Student: What are the target and the starting binder?

Tutor: The target is a bacterial DUF1877 family protein: MGIYCLFRPTKEEEAEKIRQNPDLTASLFYISPEIVRDDVYSIEKAWDNLHLLLTGEYTGIYCDNPGETPLEKAIMGGEEIGEALDYGPPRWLTPSEVVEILNVLSEISEKDLAKRVNDAFLAMTDLSYRNEKDVISYLTWAFTTMRDYYKLAADNAQGMLIMLS

The binder is a nanobody, numbered sequentially along its chain: QVQLVESGGGSVQAGGSLRLSCAASGYTDSISFMAWFRQAPGKGDERVAVIKTSSGITNYADSVKGRFTISQDNAKNTVYLQMNSLKPEDTALYYCASVSYKGGEWLKTNWGQGTQVTVSS

Predicted complex (target, then binder):
Amino acid sequence: MGIYCLFRPTKEEEAEKIRQNPDLTASLFYISPEIVRDDVYSIEKAWDNLHLLLTGEYTGIYCDNPGETPLEKAIMGGEEIGEALDYGPPRWLTPSEVVEILNVLSEISEKDLAKRVNDAFLAMTDLSYRNEKDVISYLTWAFTTMRDYYKLAADNAQGMLIMLS
Amino acid sequence: QVQLVESGGGSVQAGGSLRLSCAASGYTDSISFMAWFRQAPGKGDERVAVIKTSSGITNYADSVKGRFTISQDNAKNTVYLQMNSLKPEDTALYYCASVSYKGGEWLKTNWGQGTQVTVSS
Repeated sequence: MGIYCLFRPTKEEEAEKIRQNPDLTASLFYISPEIVRDDVYSIEKAWDNLHLLLTGEYTGIYCDNPGETPLEKAIMGGEEIGEALDYGPPRWLTPSEVVEILNVLSEISEKDLAKRVNDAFLAMTDLSYRNEKDVISYLTWAFTTMRDYYKLAADNAQGMLIMLS
Repeated sequence: QVQLVESGGGSVQAGGSLRLSCAASGYTDSISFMAWFRQAPGKGDERVAVIKTSSGITNYADSVKGRFTISQDNAKNTVYLQMNSLKPEDTALYYCASVSYKGGEWLKTNWGQGTQVTVSS
């Protein structure tokens, strides 16, 4: 049982709707309690270890230190918006922040990312029991998938909603 | 080079408490993280708790959440592990480690030799 990190490329006017009417928050992510909308994307449980890999920062369900750099914002940034659901409210990133984040994510190659997954990193995670190759595969998948979500949003001049589920 | 020396281990009855210390010396400015690990007889290593020294942000293994607390005294280059509500399953060699992180690179620095904790039922 784990917590998923969800991303929704979202237009500013749609984000404004949940700012003005927080009761609508869940409807931007779910069709029903068990079914996530087709325009909502996931990096599954990878979010906290990927954040640590990229930034050197630990985080938790209730982010006490969202960070200031675009790289730190990619998973744990944005202003809280709408209403809190099971693991807090969504966080909103503006279209300009999305572009800024995409730019820094694009500067990291998959090869560079894989090199970061070493014994020192693994010792600082809850993944130390897994072999290094499996961790590299999982975190590389999560990284490239998240970068693709940011590219999708940027290409459509959208912001991003991020929510732990 | 960084040297790590643990202290504070011993024997205690189940339900009791112990406080471990890990003193760092040498090139301590390079340290980004300090962590406590344990190795029970016949088992692999488990990371118990970690603290980022610059921010004080911590992370714990599920097996110890709510019972163990990692803390630091940066003036003394020392981290502590307060262990409360101890169980026989907590019996292990406890040791600390330091890790450097710089610009996206994870660099392992040093391991301590450990201090024994024994919890009897």

Student: Where do they meet?

Tutor: The target offers two neighbouring stretches of helix and loop, Leu52 to Tyr58 and Arg116 to Met124. The nanobody covers them with its three CDR loops and some framework. All structures and outcomes here come from computation, not from experiment.

Student: What happens with aspartate in place of Val50 and glycine in place of Asn59, both in CDR2?

Tutor: Predicted affinity falls sharply. Both original residues rest against the target's Tyr58, and the mutant has no reliable pose. A charge beside that ring or the loss of a side chain could be responsible, but the two changes cannot be separated.

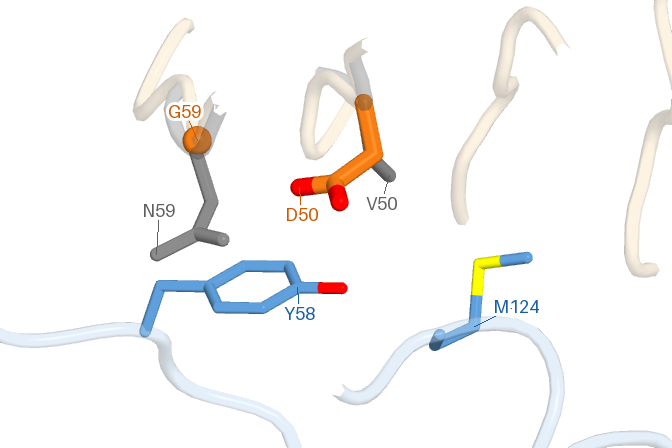
Aspartate 50 and glycine 59 overlaid on the earlier pose near target Tyr58 and Met124, with old side chains gray, new ones orange and target residues blue. Throughout, dashed lines are the polar contacts of just the one model drawn; only those that persist from model to model count as bonds in the text.

Student: And tryptophan in place of Tyr101, in CDR3?

Tutor: Predicted binding is reduced. Tyrosine lies against the target's Thr55 and Gly56 and hydrogen-bonds to its Leu54 backbone. Tryptophan keeps the packing without the bond, and the binder's Trp106 loses touch with target Leu53. The larger ring may fit awkwardly.

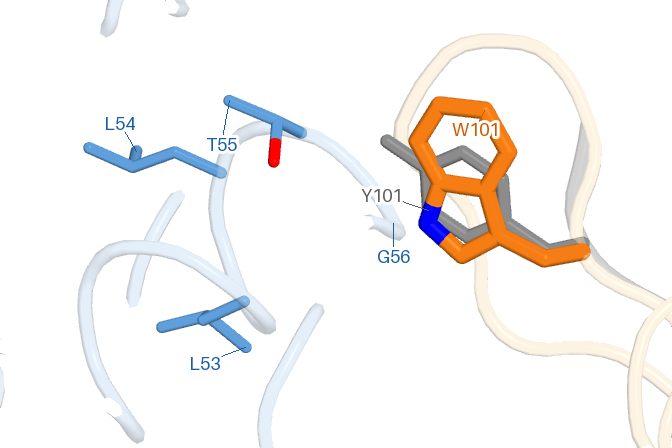
Tryptophan in place of Tyr101, beside target Leu53 to Gly56.

Student: What about phenylalanine in place of Trp106, also in CDR3?

Tutor: This mutant outperforms the start in silico and becomes the running best. Phenylalanine gives up contact with the target's Leu53 and Gly56, but still nestles among Leu52, Ala120, Phe121 and Met124 and keeps the backbone hydrogen bond to Asn118. The smaller ring probably sits more comfortably in this hydrophobic pocket. The binder's Arg47 also gains a bond to the target's Thr125 backbone.

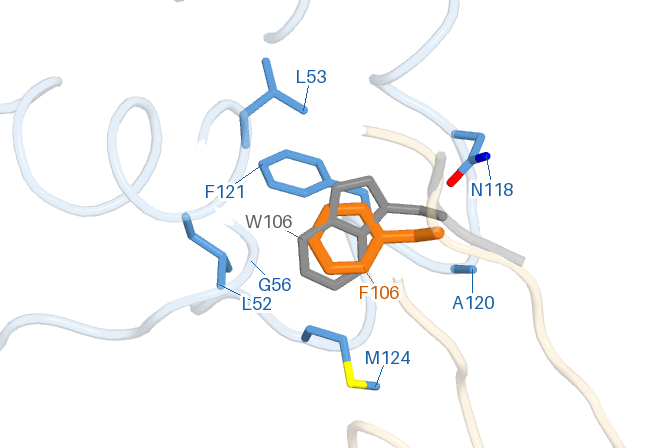
Phenylalanine in place of Trp106, among target Leu52, Ala120, Phe121 and Met124.

Student: Building on that, how does serine in place of Tyr101 fare?

Tutor: Predicted affinity is lower. In the running best, tyrosine packs against target Thr55 and Gly56 and bonds to the Leu54 and Thr55 backbone. Serine makes no lasting contact and the pose shifts, suggesting that its hydroxyl cannot substitute for a ring.

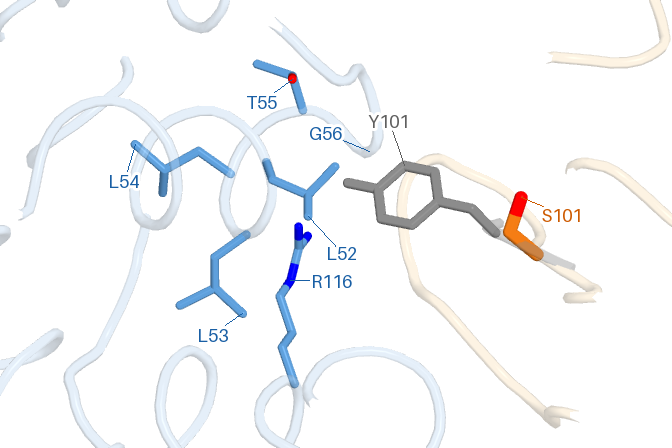
Serine in place of Tyr101, near target Leu54, Thr55 and Gly56.

Student: And tyrosine in place of Phe106?

Tutor: It underperforms the running best in silico. Tyrosine gains a hydrogen bond to the target's Leu52 backbone but stops packing against Leu52 and Met124. A polar tip seems a poor trade in this greasy pocket.

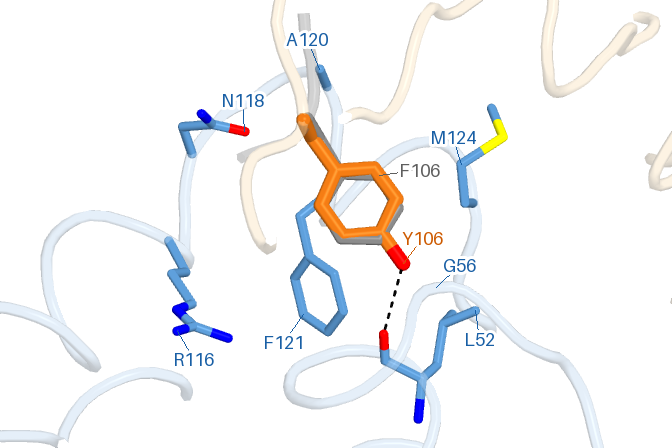
Tyrosine in place of Phe106, with target Leu52, Ala120, Phe121 and Met124.

Student: What do threonine in place of Tyr101 and leucine in place of Lys108 do to CDR3?

Tutor: Predicted binding is greatly reduced, and no dependable pose emerges. Lys108 only grazes the target's Ala120, so losing the ring over Thr55 and Gly56 is the likelier cause, though the changes come together.

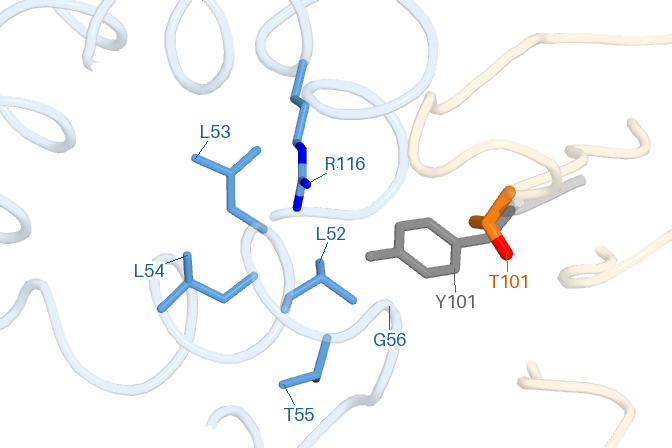
Threonine in place of Tyr101, near target Leu54, Thr55 and Gly56.

Student: Suppose tryptophan goes in place of Leu107, in the same loop?

Tutor: Predicted affinity drops steeply, leaving the pose uncertain. Leucine merely brushes the target's Ala120, so lost contacts hardly explain this. The bulk might disturb the loop that holds the binder's Phe106.

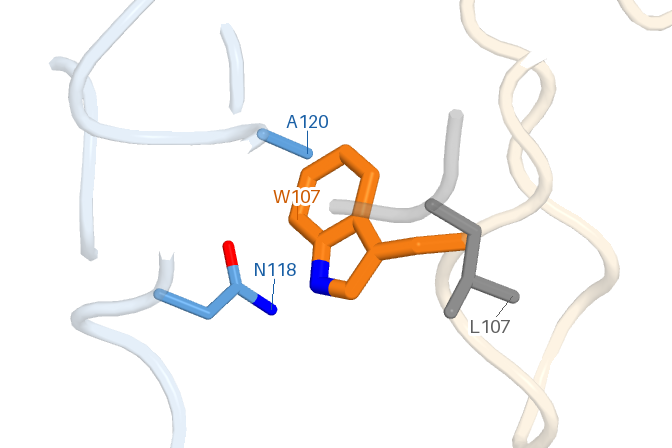
Tryptophan in place of Leu107, overlaid on the earlier pose near target Asn118 and Ala120.

Student: And tryptophan in place of Val50?

Tutor: Predicted affinity is far lower, with no convincing pose. Valine in the running best touches both Tyr58 and Met124 of the target, and there is probably no room between them for a double ring.

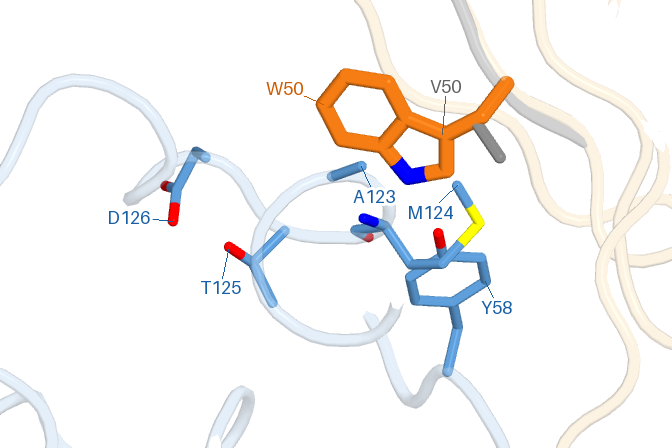
Tryptophan in place of Val50, overlaid on the earlier pose near target Tyr58 and Met124.

Student: How about alanine in place of Ile57, in CDR2, with arginine in place of Tyr101?

Tutor: The mutant underperforms badly in silico and cannot be placed reliably. It removes the isoleucine resting on target Tyr58 and the ring covering Thr55 and Gly56. Either loss could matter.

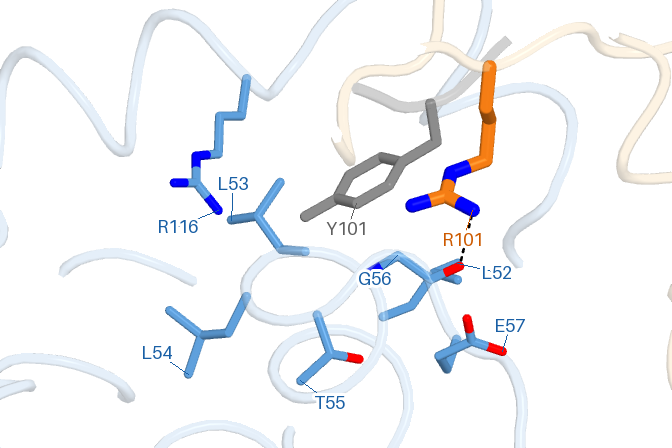
Arginine in place of Tyr101, near target Leu54 to Glu57.

Student: What does methionine in place of Phe106 give?

Tutor: A large fall in predicted affinity, and no trustworthy pose. Methionine is hydrophobic but flexible, so the pocket around target Leu52 and Phe121 appears to need a rigid, flat ring.

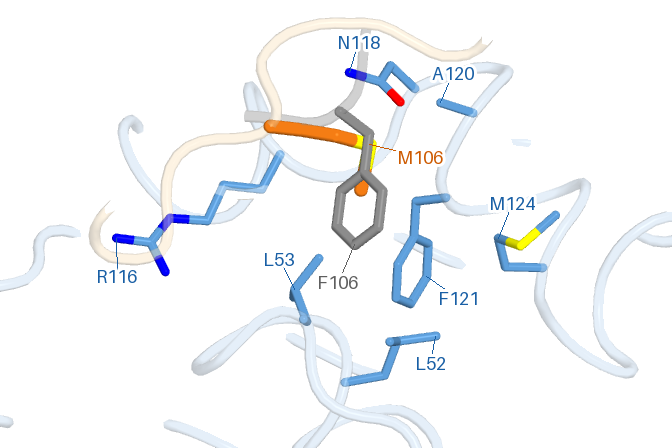
Methionine in place of Phe106, with target Leu52, Ala120, Phe121 and Met124.

Student: And tryptophan in place of Phe33, in CDR1?

Tutor: Predicted binding is essentially unchanged, so phenylalanine stays. Both rings touch the target's Tyr58 and Met124, though tryptophan misses Leu52. The binder's Arg47 gains contacts with Tyr58 while its Lys52 loses some with Gly56 and Tyr58, which may roughly balance.

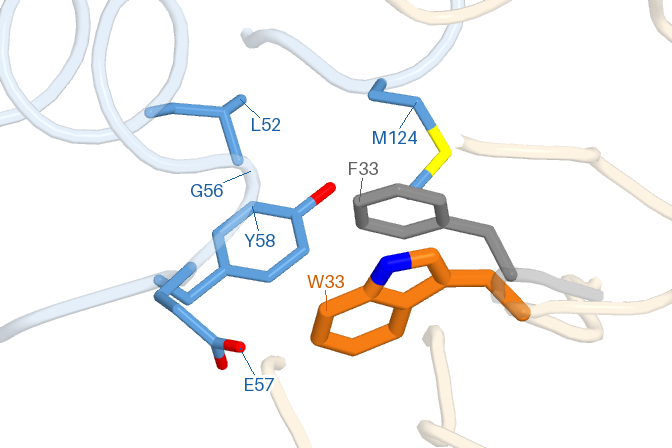
Tryptophan in place of Phe33, with target Leu52, Tyr58 and Met124.

Student: What about tryptophan in place of Ile57?

Tutor: Predicted affinity falls. Tryptophan leans on the target's Tyr58 as isoleucine does, but the binder's Lys52 no longer packs there. The extra bulk may crowd a neighbour without reaching anything new.

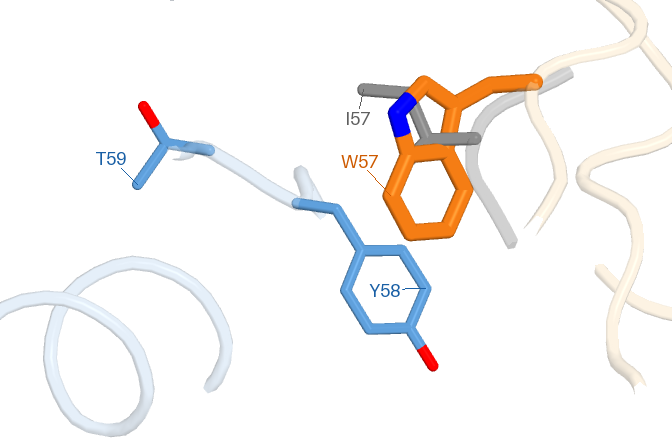
Tryptophan in place of Ile57, beside target Tyr58 and Thr59.

Student: And leucine in place of Tyr101?

Tutor: Predicted binding is severely reduced, with no settled pose. A branched hydrophobic side chain apparently cannot replace a flat face against target Thr55 and Gly56, where glycine leaves the backbone exposed.

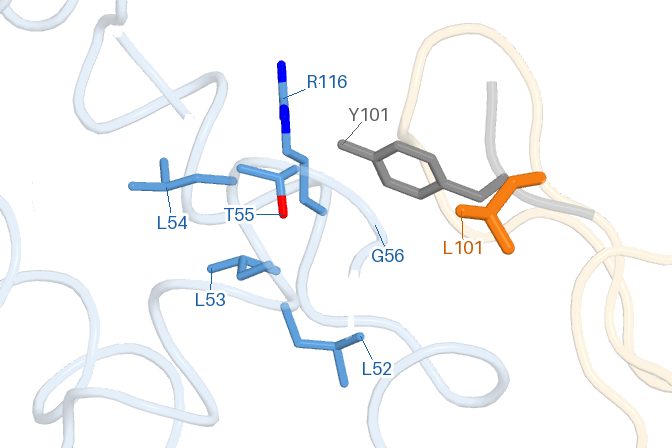
Leucine in place of Tyr101, near target Leu54, Thr55 and Gly56.

Student: How does phenylalanine in place of Tyr101 do?

Tutor: Predicted binding is improved, and this mutant becomes the running best. The ring still covers the target's Thr55 and Gly56, while the hydrogen bonds to its backbone disappear. Those bonds may not repay the cost of taking a hydroxyl out of water. Across the variants here, a six-membered aromatic ring seems to be what counts.

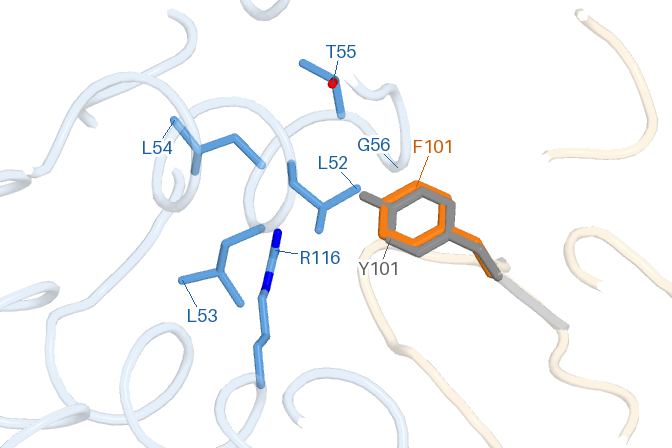
Phenylalanine in place of Tyr101, against target Thr55 and Gly56.

Student: What follows from asparagine in place of Ser55, in CDR2, with isoleucine in place of Phe106?

Tutor: Predicted affinity is much lower, and the pose is unresolved. Serine has only a glancing contact with target Glu57, whereas phenylalanine fills the hydrophobic pocket. Losing that ring is the likelier cause, as with methionine, but asparagine may contribute.

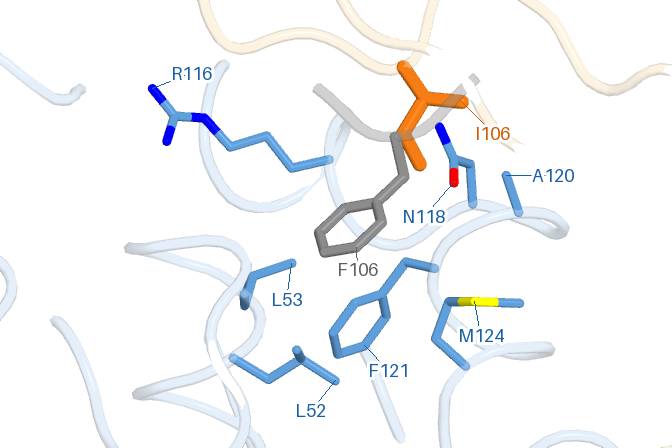
Isoleucine in place of Phe106, overlaid on the earlier pose among target Leu52, Ala120, Phe121 and Met124.

Student: And arginine in place of Ile57, with threonine in place of Leu107?

Tutor: Predicted affinity rises, and both changes join the running best. Arginine keeps isoleucine's contact with target Tyr58, adds a salt bridge to Glu57, and hydrogen-bonds to the backbone of Tyr58 and Asn65. The binder's Ser55 now bonds to that glutamate too. Threonine, like leucine, just skims target Ala120. The contacts point to arginine, although neither change is seen alone.

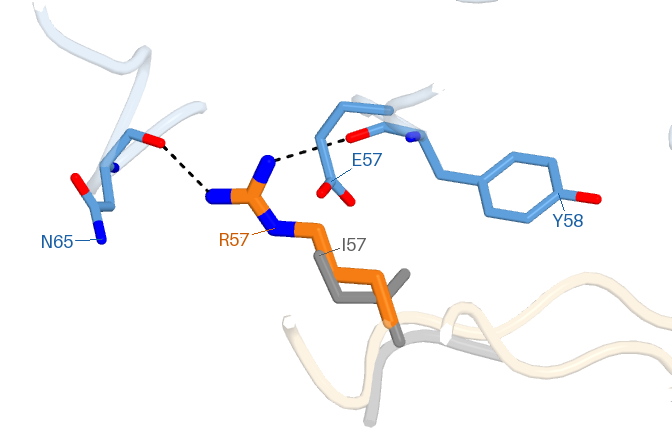
Arginine in place of Ile57, with target Glu57, Tyr58 and Asn65.

Student: Which design is best overall?

Tutor: That last mutant, carrying Arg57, Phe101, Phe106 and Thr107. Its modelled interface is confident, and its predicted affinity is far higher than the start's: QVQLVESGGGSVQAGGSLRLSCAASGYTDSISFMAWFRQAPGKGDERVAVIKTSSGRTNYADSVKGRFTISQDNAKNTVYLQMNSLKPEDTALYYCASVSFKGGEFTKTNWGQGTQVTVSS

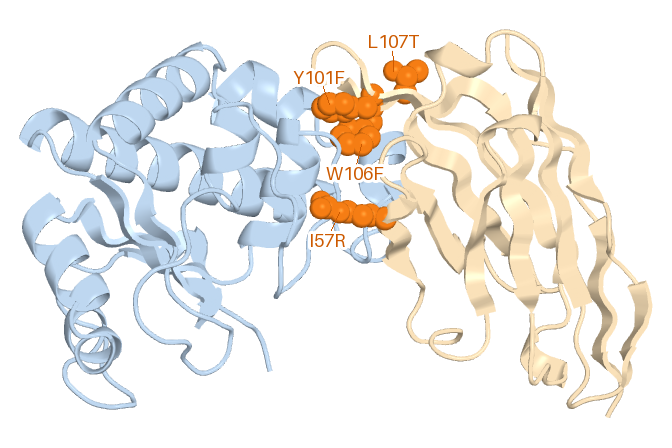
The final complex, with the target pale blue, the binder pale orange and the changed side chains as orange spheres.

Student: So what does this target want from a binder?

Tutor: The predictions favor two plain aromatic rings in CDR3: Phe106 in the pocket of target Leu52, Ala120, Phe121 and Met124, and Phe101 lying over Thr55 and Gly56. Around the target's Tyr58 and Met124, they favor a compact valine at binder position 50 and accept phenylalanine or tryptophan at 33. Near the target's Glu57, they appear to favor positive and hydrogen-bonding side chains, here the binder's Lys52, Ser55 and Arg57. They disfavor hydroxyl-bearing or non-aromatic residues at 101 and 106, and tryptophan at 50, 57, 101, 106 or 107.